Client: A lone histidine stands beside a cluster of phenylalanines at this site on my target, the FKBP-type PPIase domain of trigger factor from Hamiltonella defensa.

The target sequence is: GDRVTFDFTGSVDGEKFEGGTASDFVMNLGEGNMIPGFEEGIVGHKMSEEFNITLTFPDEYHSESLKGKESQFLIHLKKIEKFQLP

My starting minibinder, 74 residues long, is: SREERMLAILLENANRVSRRYVRERRAAGGGGLSPAELERRAEIILEAVLVLAAYVPEPAVREVRARIRERLRQ

Folding the sequences together gives this model.
């Protein structure tokens, strides 16, 4: 799958939370490790686009403060790279 | 394996986020982090690295945390 580079800012109830913001983050699409809805929210967007993804953290999740909560992630998609197979 | 690829991307993000933080701090005229500041910052960065992952096994969490601490110390 493709590799994407993006900035994200996450919020719950209109407030940013610690650990919800990063720049120049990378992800390999198609690996299946992401919280539900996130990868689907990125597919179809273009480089340089800013957009929001709304998702709900799973009930079985590693953060007690976030599990089960709906959040909004502002994404700034910076780079899309075609994965080259060996 | 899928687990090995997951760890690799987590470690790459740990490097990216930590190195960017250090670069930006230096550009703003900041000095080194005290031990308490380093631990606080490492936990915030760890949370950011893991936030989008559905599940991360404890050994991988420990490895990612160690990498962040290493990068923050330089």
């Amino acid at each position: 799958g493709d590799r994407v580079t993006f900035d994200f800012t996450g919020s719950v109830d209109g407030e940013k939370f610690e650990g919800g913001t990063a720049s120049d983050f990378v992800m390999n699409l198609g690996e299946g490790n992401m919280i539900p809805g996130f990868e689907e929210g990125i597919v179809g967007h273009k480089m340089s686009e800013e957009f929001n993804i709304t998702l709900t953290f799973p009930d079985e999740y590693h953060s007690e403060s976030l599990k089960g909560k709906e959040s909004q992630f502002l994404i700034h998609l910076k780079k899309i790279e075609k994965f080259q197979l060996p | 394996s899928r687990e090995e690829r997951m760890l690799a991307i987590l470690l790459e993000n740990a490097n990216r986020v930590s190195r960017r933080y250090v670069r930006e701090r230096r550009a703003a005229g900041g000095g080194g982090l005290s031990p308490a500041e380093l631990e606080r910052r490492a936990e915030i960065i760890l949370e950011a690295v893991l936030v989008l992952a559905a599940y991360v096994p404890e050994p991988a969490v420990r490895e990612v945390r160690a990498r962040i601490r290493e990068r923050l110390r330089q």

Consultant: Every structure and every effect on binding here is a computer prediction, not a measurement. Each trial mutates the best binder so far, the parent, and is compared with it.

Client: The first trial puts leucine in place of Ile9, histidine in place of Ile44, leucine in place of Val49 and glutamine in place of Leu50. What happens?

Consultant: Predicted affinity decreases sharply. In binder helix 2, Ile44 rests against target Glu18, whereas histidine finds no stable partner. In helix 1, residue 9 shifts from target Val26 to Met27. Leu49 and Gln50 gain packing against target Phe25 and His62, so the loss at 44 is a suspect, though not isolated here.

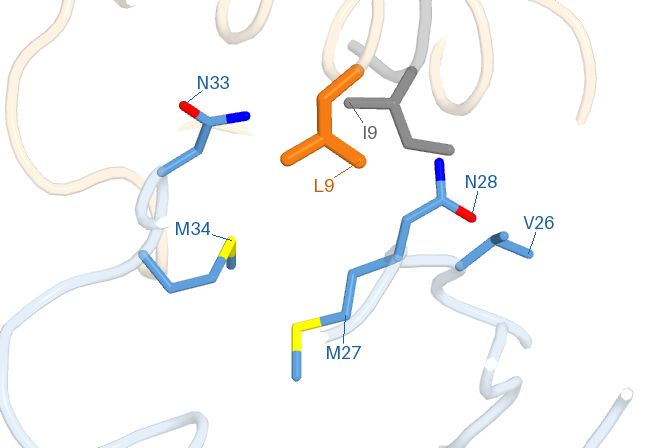
Leucine (orange) in place of Ile9 (gray), with target residues including Val26 and Met27 in blue. Throughout, dashed lines are the polar contacts of just the one model drawn; the text counts only contacts that most of the models share.

Client: What about isoleucine in place of Glu12, serine in place of Glu47, isoleucine in place of Leu52 and valine in place of Ala53?

Consultant: Predicted affinity is about the same, so the parent stays. Binder residue 12 loses its salt bridge to target Arg3. In the binder's loop, Ile52 trades target Phe8 and Phe73 for Phe25 and Met27 while keeping the backbone hydrogen bond to Ile35, suggesting an adaptable hydrophobic pocket.

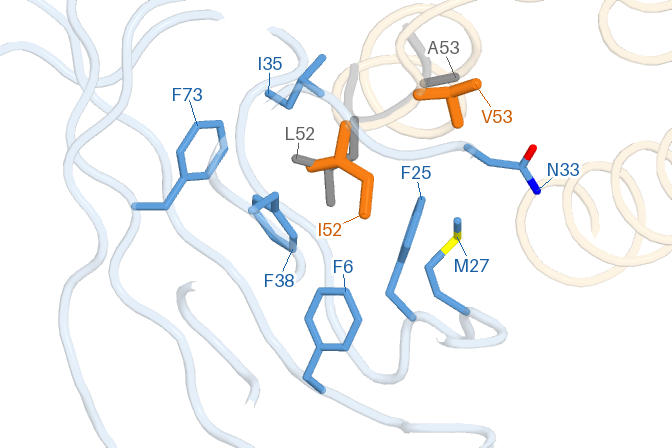
Isoleucine in place of Leu52 and valine in place of Ala53, with target Phe6, Phe25, Met27 and Ile35.

Client: And glutamine in place of Glu37, with isoleucine in place of Leu50?

Consultant: This design is predicted to bind better and becomes the parent. Ile50, in helix 2, keeps the backbone hydrogen bond to target His62 and now also lies against that histidine. The added packing is a plausible cause, but Gln37, though it has no lasting target contact, removes a negative charge and may contribute.

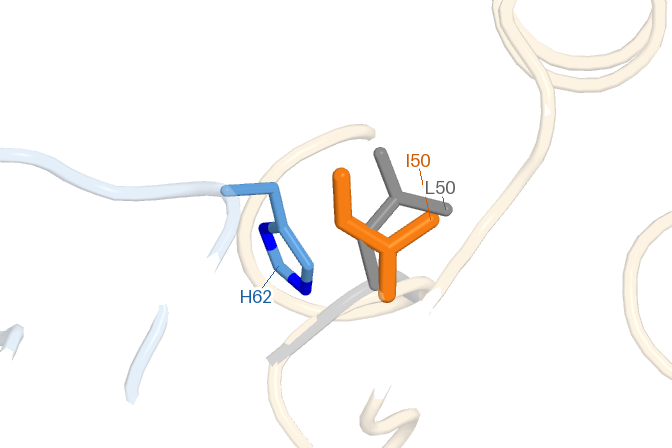
Isoleucine in place of Leu50, with target His62.

Client: What does threonine in place of Ile9 do?

Consultant: Predicted affinity increases slightly, and the mutation is kept. Isoleucine sits against target Val26, while the smaller, polar threonine only grazes Val26 and Asn28. These contacts don't explain the gain.

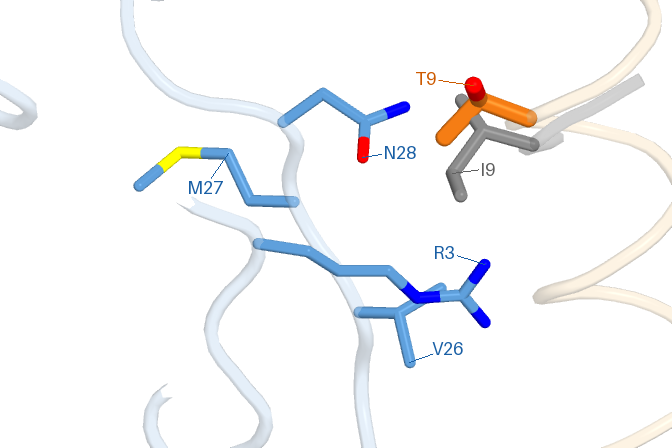
Threonine in place of Ile9, with target Val26 and Asn28.

Client: Next come leucine in place of Asn13, lysine in place of Arg16, asparagine in place of Ala48 and tyrosine in place of Leu52.

Consultant: That variant is predicted to bind far worse, and cannot be placed reliably on the target. In the parent, these four residues hydrogen-bond to the target backbone at Val26, Asp24, Gly19 and Ile35, respectively. Leucine cannot replace Asn13's side-chain bond, and tyrosine may bury a hydroxyl among phenylalanines, but neither explanation is tested alone.

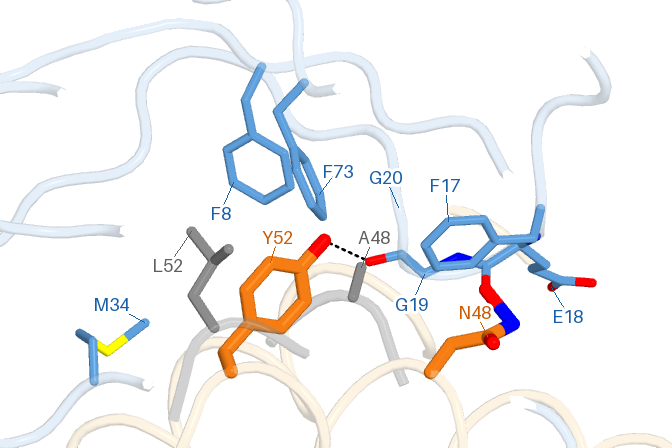
Tyrosine in place of Leu52 and asparagine in place of Ala48, with target Phe8, Gly19 and Phe73.

Client: How does leucine in place of Arg2 fare?

Consultant: Predicted affinity hardly moves, and the parent stands. Arg2, at the start of helix 1, hydrogen-bonds to target Gly32 and Asn33. Leucine loses both bonds, so they appear to be worth little.

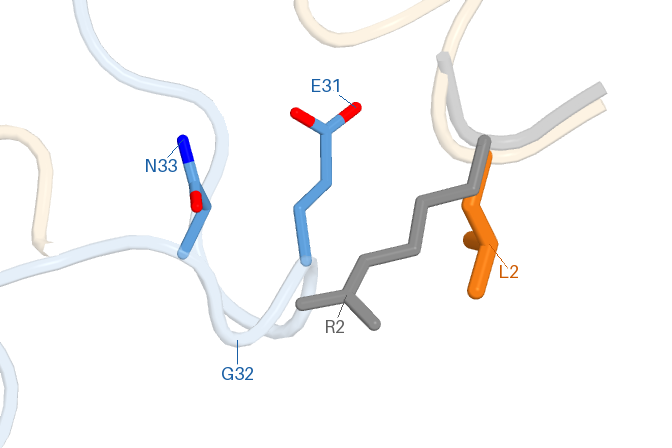
Leucine in place of Arg2, with target Glu31, Gly32 and Asn33.

Client: And valine in place of Glu12, together with tyrosine in place of Val51?

Consultant: There is a large decrease in predicted affinity. Binder Val51 nestles among target Phe8, Phe17 and Phe57. Tyrosine also reaches Gly19, Gly20, Leu66 and Phe73, but touching more may mean crowding. Val12 gives up the salt bridge to target Arg3; since an earlier combination tolerates that loss, I lean toward the tyrosine as the cause.

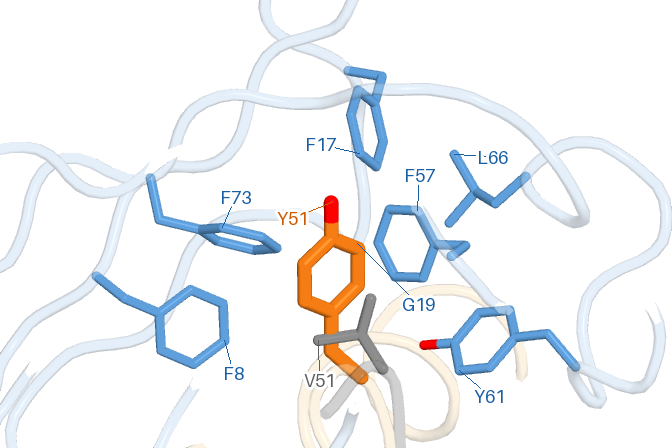
Tyrosine in place of Val51, with target Phe8, Phe17, Phe57 and Tyr61.

Client: What about threonine in place of Arg2?

Consultant: It is predicted to bind about as well as the parent and is not adopted. The short side chain only brushes target Glu31 and Asn33, again suggesting that arginine's hydrogen bonds are dispensable.

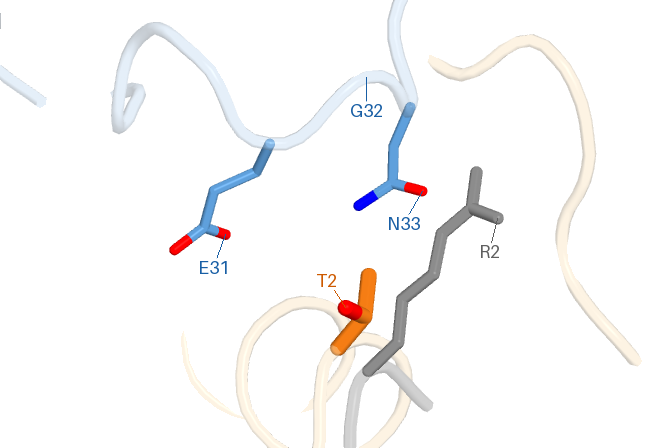
Threonine in place of Arg2, with target Glu31, Gly32 and Asn33.

Client: Suppose we have lysine in place of Arg2, glutamine in place of Val17, asparagine in place of Arg40 and tryptophan in place of Leu52.

Consultant: Predicted affinity is essentially unchanged, so none is kept. Trp52 retains leucine's contacts and extends to target Phe25, Met27, Ile35 and Leu55. Lys2 and Gln17 bond to the target backbone at Glu31 and Ser23, while residue 40 stays off the interface. The pocket seems to have room for a big ring, although binder Val51 loses touch with target Phe17.

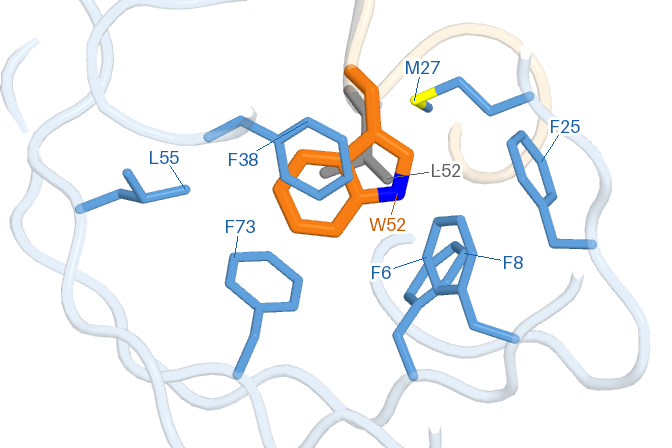
Tryptophan in place of Leu52, with target Phe6, Phe8, Phe25, Met27, Phe38 and Phe73.

Client: What happens with isoleucine in place of Val51?

Consultant: No real change in predicted affinity, and valine stays. Isoleucine holds the same partners and adds target Leu66 and Phe73. One more carbon apparently fits without offering an advantage.

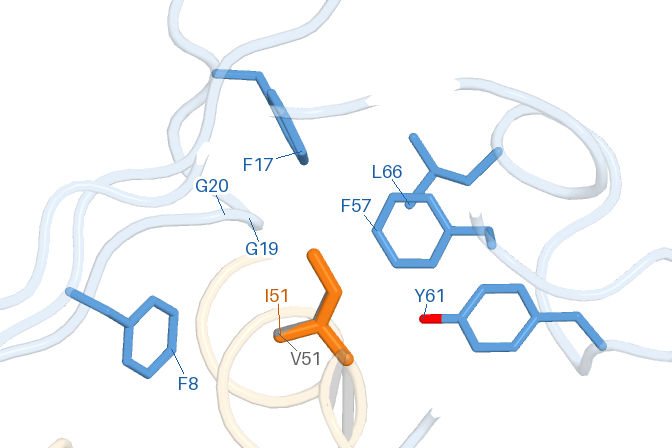
Isoleucine in place of Val51, with target Phe8, Phe17, Phe57 and Leu66.

Client: And asparagine in place of Ile44?

Consultant: Predicted affinity decreases greatly. The packing against target Glu18 disappears, and over in helix 1, binder Arg5 and Glu12 lose their salt bridges to target Glu31 and Arg3. Isoleucine may brace the whole binder by lying along the glutamate's carbon chain. That would also fit the earlier result with histidine here.

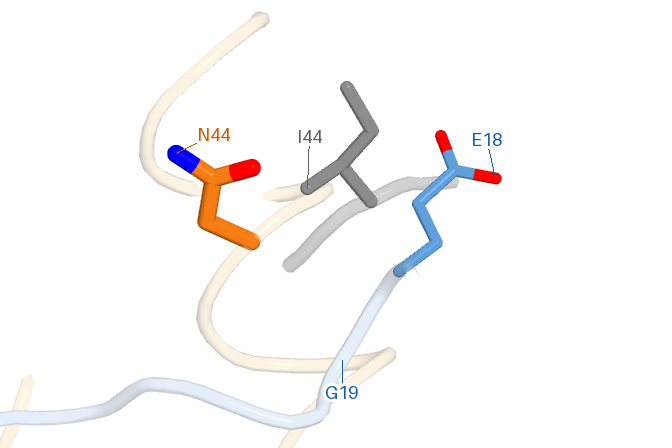
Asparagine in place of Ile44, with target Glu18 and Gly19.

Client: How about leucine in place of Val17?

Consultant: It is predicted to bind slightly better, giving a new parent. From helix 1, valine only skims target Ala22, Ser23 and Phe25. Leucine settles against Ala22, so its longer reach probably closes a small gap.

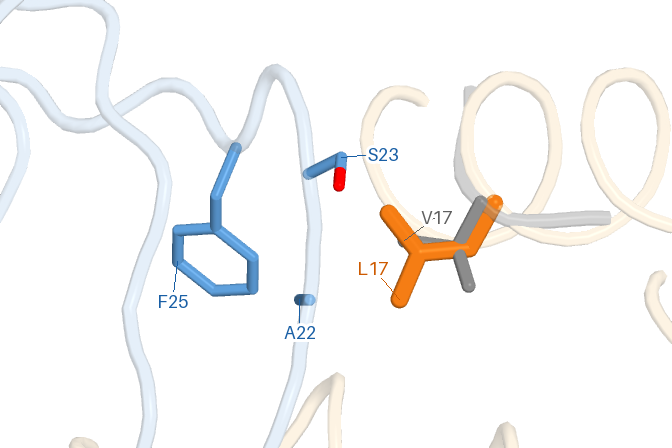
Leucine in place of Val17, with target Ala22, Ser23 and Phe25.

Client: What if isoleucine goes back in place of Thr9?

Consultant: Predicted affinity stays about level, and threonine remains. In this parent Thr9 hydrogen-bonds to target Asn28, and isoleucine exchanges that for packing against Val26. The two seem nearly equivalent, so threonine's earlier small advantage deserves little weight.

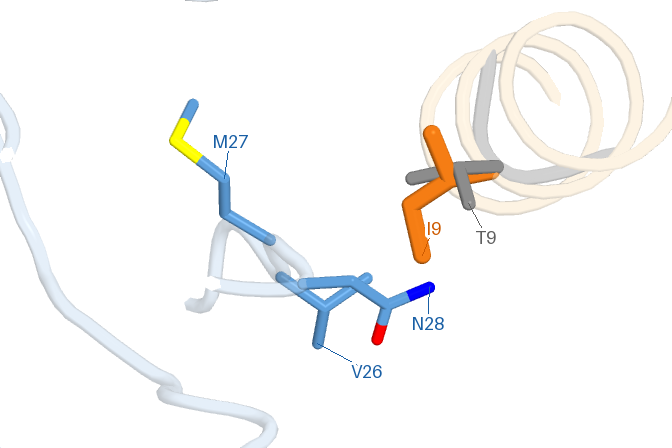
Isoleucine in place of Thr9, with target Val26 and Asn28.

Client: The next trial has arginine in place of Glu3, lysine in place of Glu47, serine in place of Ala53 and isoleucine in place of Glu63.

Consultant: Predicted affinity increases, and all four mutations carry forward. Binder Glu47 hardly meets target Glu18, a like charge, whereas Lys47 lies against it and forms a salt bridge. Ser53 keeps the backbone bond to target His62, and binder Tyr55 gains one to target Asn33. Binder residues 3 and 63 make no persistent contact. The salt bridge is an attractive explanation, but shedding three glutamates may also suit this acidic site more generally.

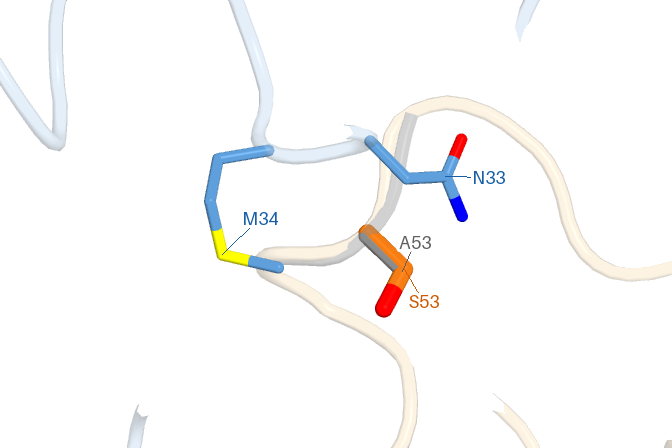
Serine in place of Ala53, with target Asn33 and Met34.

Client: What does tyrosine in place of Ile50 give?

Consultant: Much the same predicted affinity, so Ile50 stays. The backbone bond to target His62 survives, but this residue's packing there is lost. Binder Val56 now leans on His62 and may compensate.

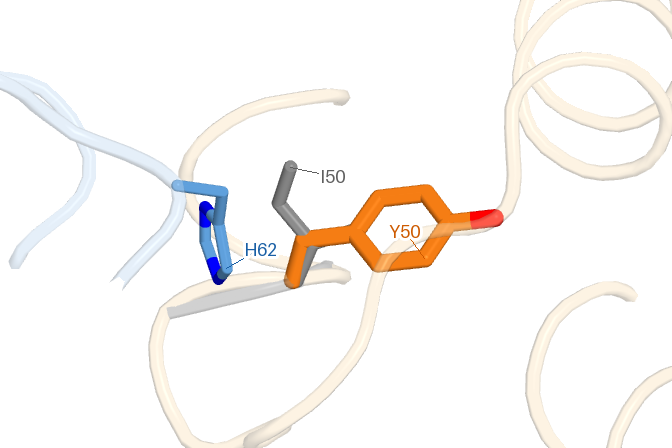
Tyrosine in place of Ile50, with target His62.

Client: Now take phenylalanine in place of Leu17, histidine in place of Lys47, asparagine in place of Ala48 and glycine in place of Val51.

Consultant: This combination is predicted to bind much worse. Gly51 keeps the backbone bond to target Tyr61 but has no side chain to offer target Phe8, Phe17 and Phe57. His47 loses the salt bridge to target Glu18. Those losses probably outweigh the new phenylalanine's packing against target Asp24 and Phe25, and Asn48's bonds to target Gly19 and Thr21. Asparagine could itself be too large for alanine's spot.

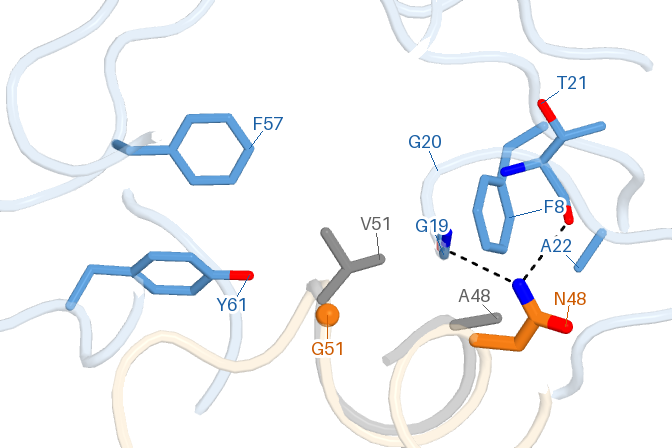
Glycine in place of Val51 and asparagine in place of Ala48, with target Phe8, Gly19, Thr21 and Phe57.

Client: And isoleucine in place of Thr9, glutamate in place of Gln37, glutamate in place of Lys47 and glutamine in place of Ala60?

Consultant: Predicted affinity decreases, leaving the parent in place. Residue 47 swaps its salt bridge with target Glu18 for contact with Gly19, and the binder loop loses backbone bonds from Ser53 and Tyr55. Ile9 returns to target Val26, while binder residues 37 and 60 remain without partners. Restoring negative charge is a likely cause, though the mutations are not separated.

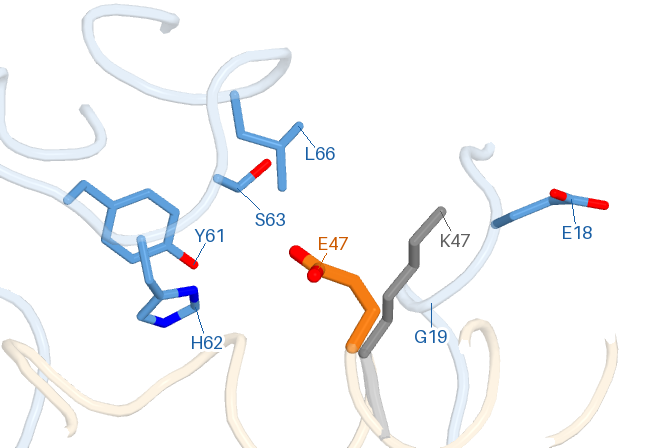
Glutamate in place of Lys47, with target Glu18 and Gly19.

Client: What about histidine in place of Arg5?

Consultant: Predicted binding is about equal, and arginine is retained. Its salt bridge from helix 1 to target Glu31 gives way to a glancing contact, so that charge pair seems optional.

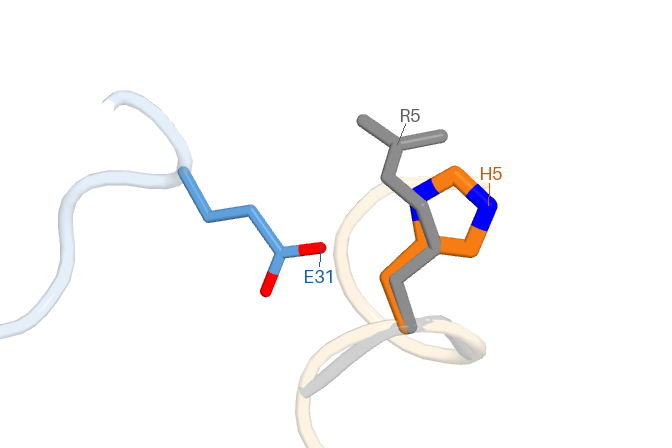
Histidine in place of Arg5, with target Glu31.

Client: Then there is leucine in place of Asn13, isoleucine in place of Lys47, leucine in place of Tyr55 and glutamine in place of Val56.

Consultant: Predicted affinity decreases steeply, and no trustworthy bound arrangement emerges. In the parent, Asn13 bonds to the backbone of target Val26, Lys47 pairs with target Glu18, Tyr55 bonds to target Asn33, and Val56 just reaches target His62. Both trials with Leu13 lose a defined fit, which points to Asn13, but each carries other mutations.

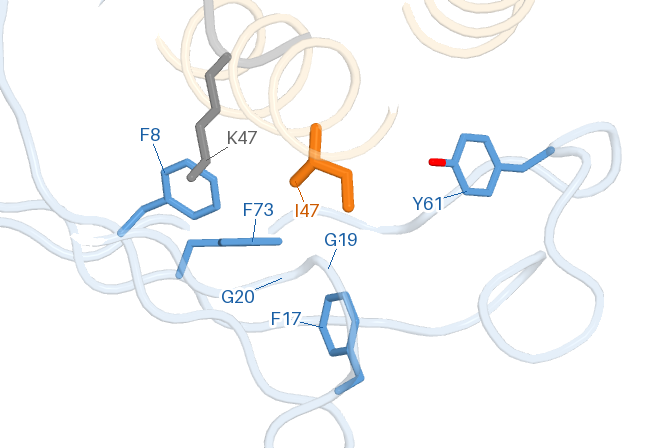
Isoleucine in place of Lys47, with the old binder laid onto the new pose and target Phe17, Gly19 and Tyr61 drawn.

Client: Which design comes out best overall?

Consultant: The one carrying Arg3, Thr9, Leu17, Gln37, Lys47, Ile50, Ser53 and Ile63. It is predicted to bind far better than the start, with a confidently modelled interface.

Its sequence is: SRRERMLATLLENANRLSRRYVRERRAAGGGGLSPAQLERRAEIILKAVIVLSAYVPEPAVRIVRARIRERLRQ

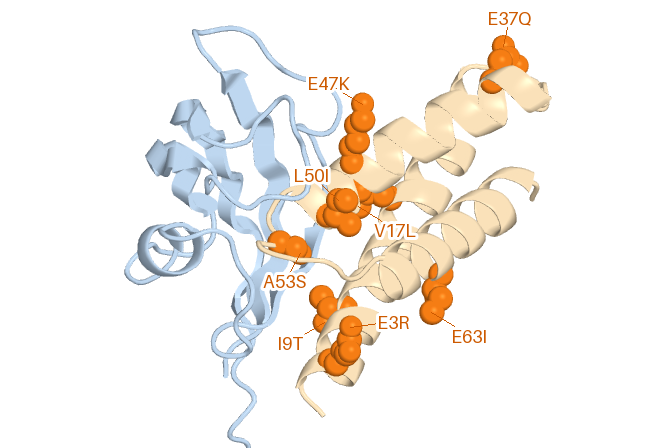
The final complex, with the target pale blue, the binder pale orange and side chains that differ from the start as orange spheres.

Client: So what does this target want from a binder?

Consultant: The predictions favor hydrophobic side chains at binder positions 51 and 52, set into the target's phenylalanine cluster. Valine or isoleucine suits 51. Leucine suits 52, where isoleucine and tryptophan are also tolerated in combinations. Around them, the binder's backbone hydrogen-bonds to target Asn33, Ile35, Tyr61 and His62.

They also favor Ile44 against target Glu18, the clearest single-residue result, and probably Lys47 beside it, Ile50 on target His62 and fewer acidic residues overall. In helix 1, Asn13 looks worth keeping for its bond to the target backbone, and Leu17 helps slightly, while positions 2, 5 and 9 are forgiving.

They argue against a polar residue at 44 and, less certainly because the mutations come in groups, against glycine or tyrosine at 51, tyrosine at 52, leucine at 13, asparagine at 48 and glutamate at 47.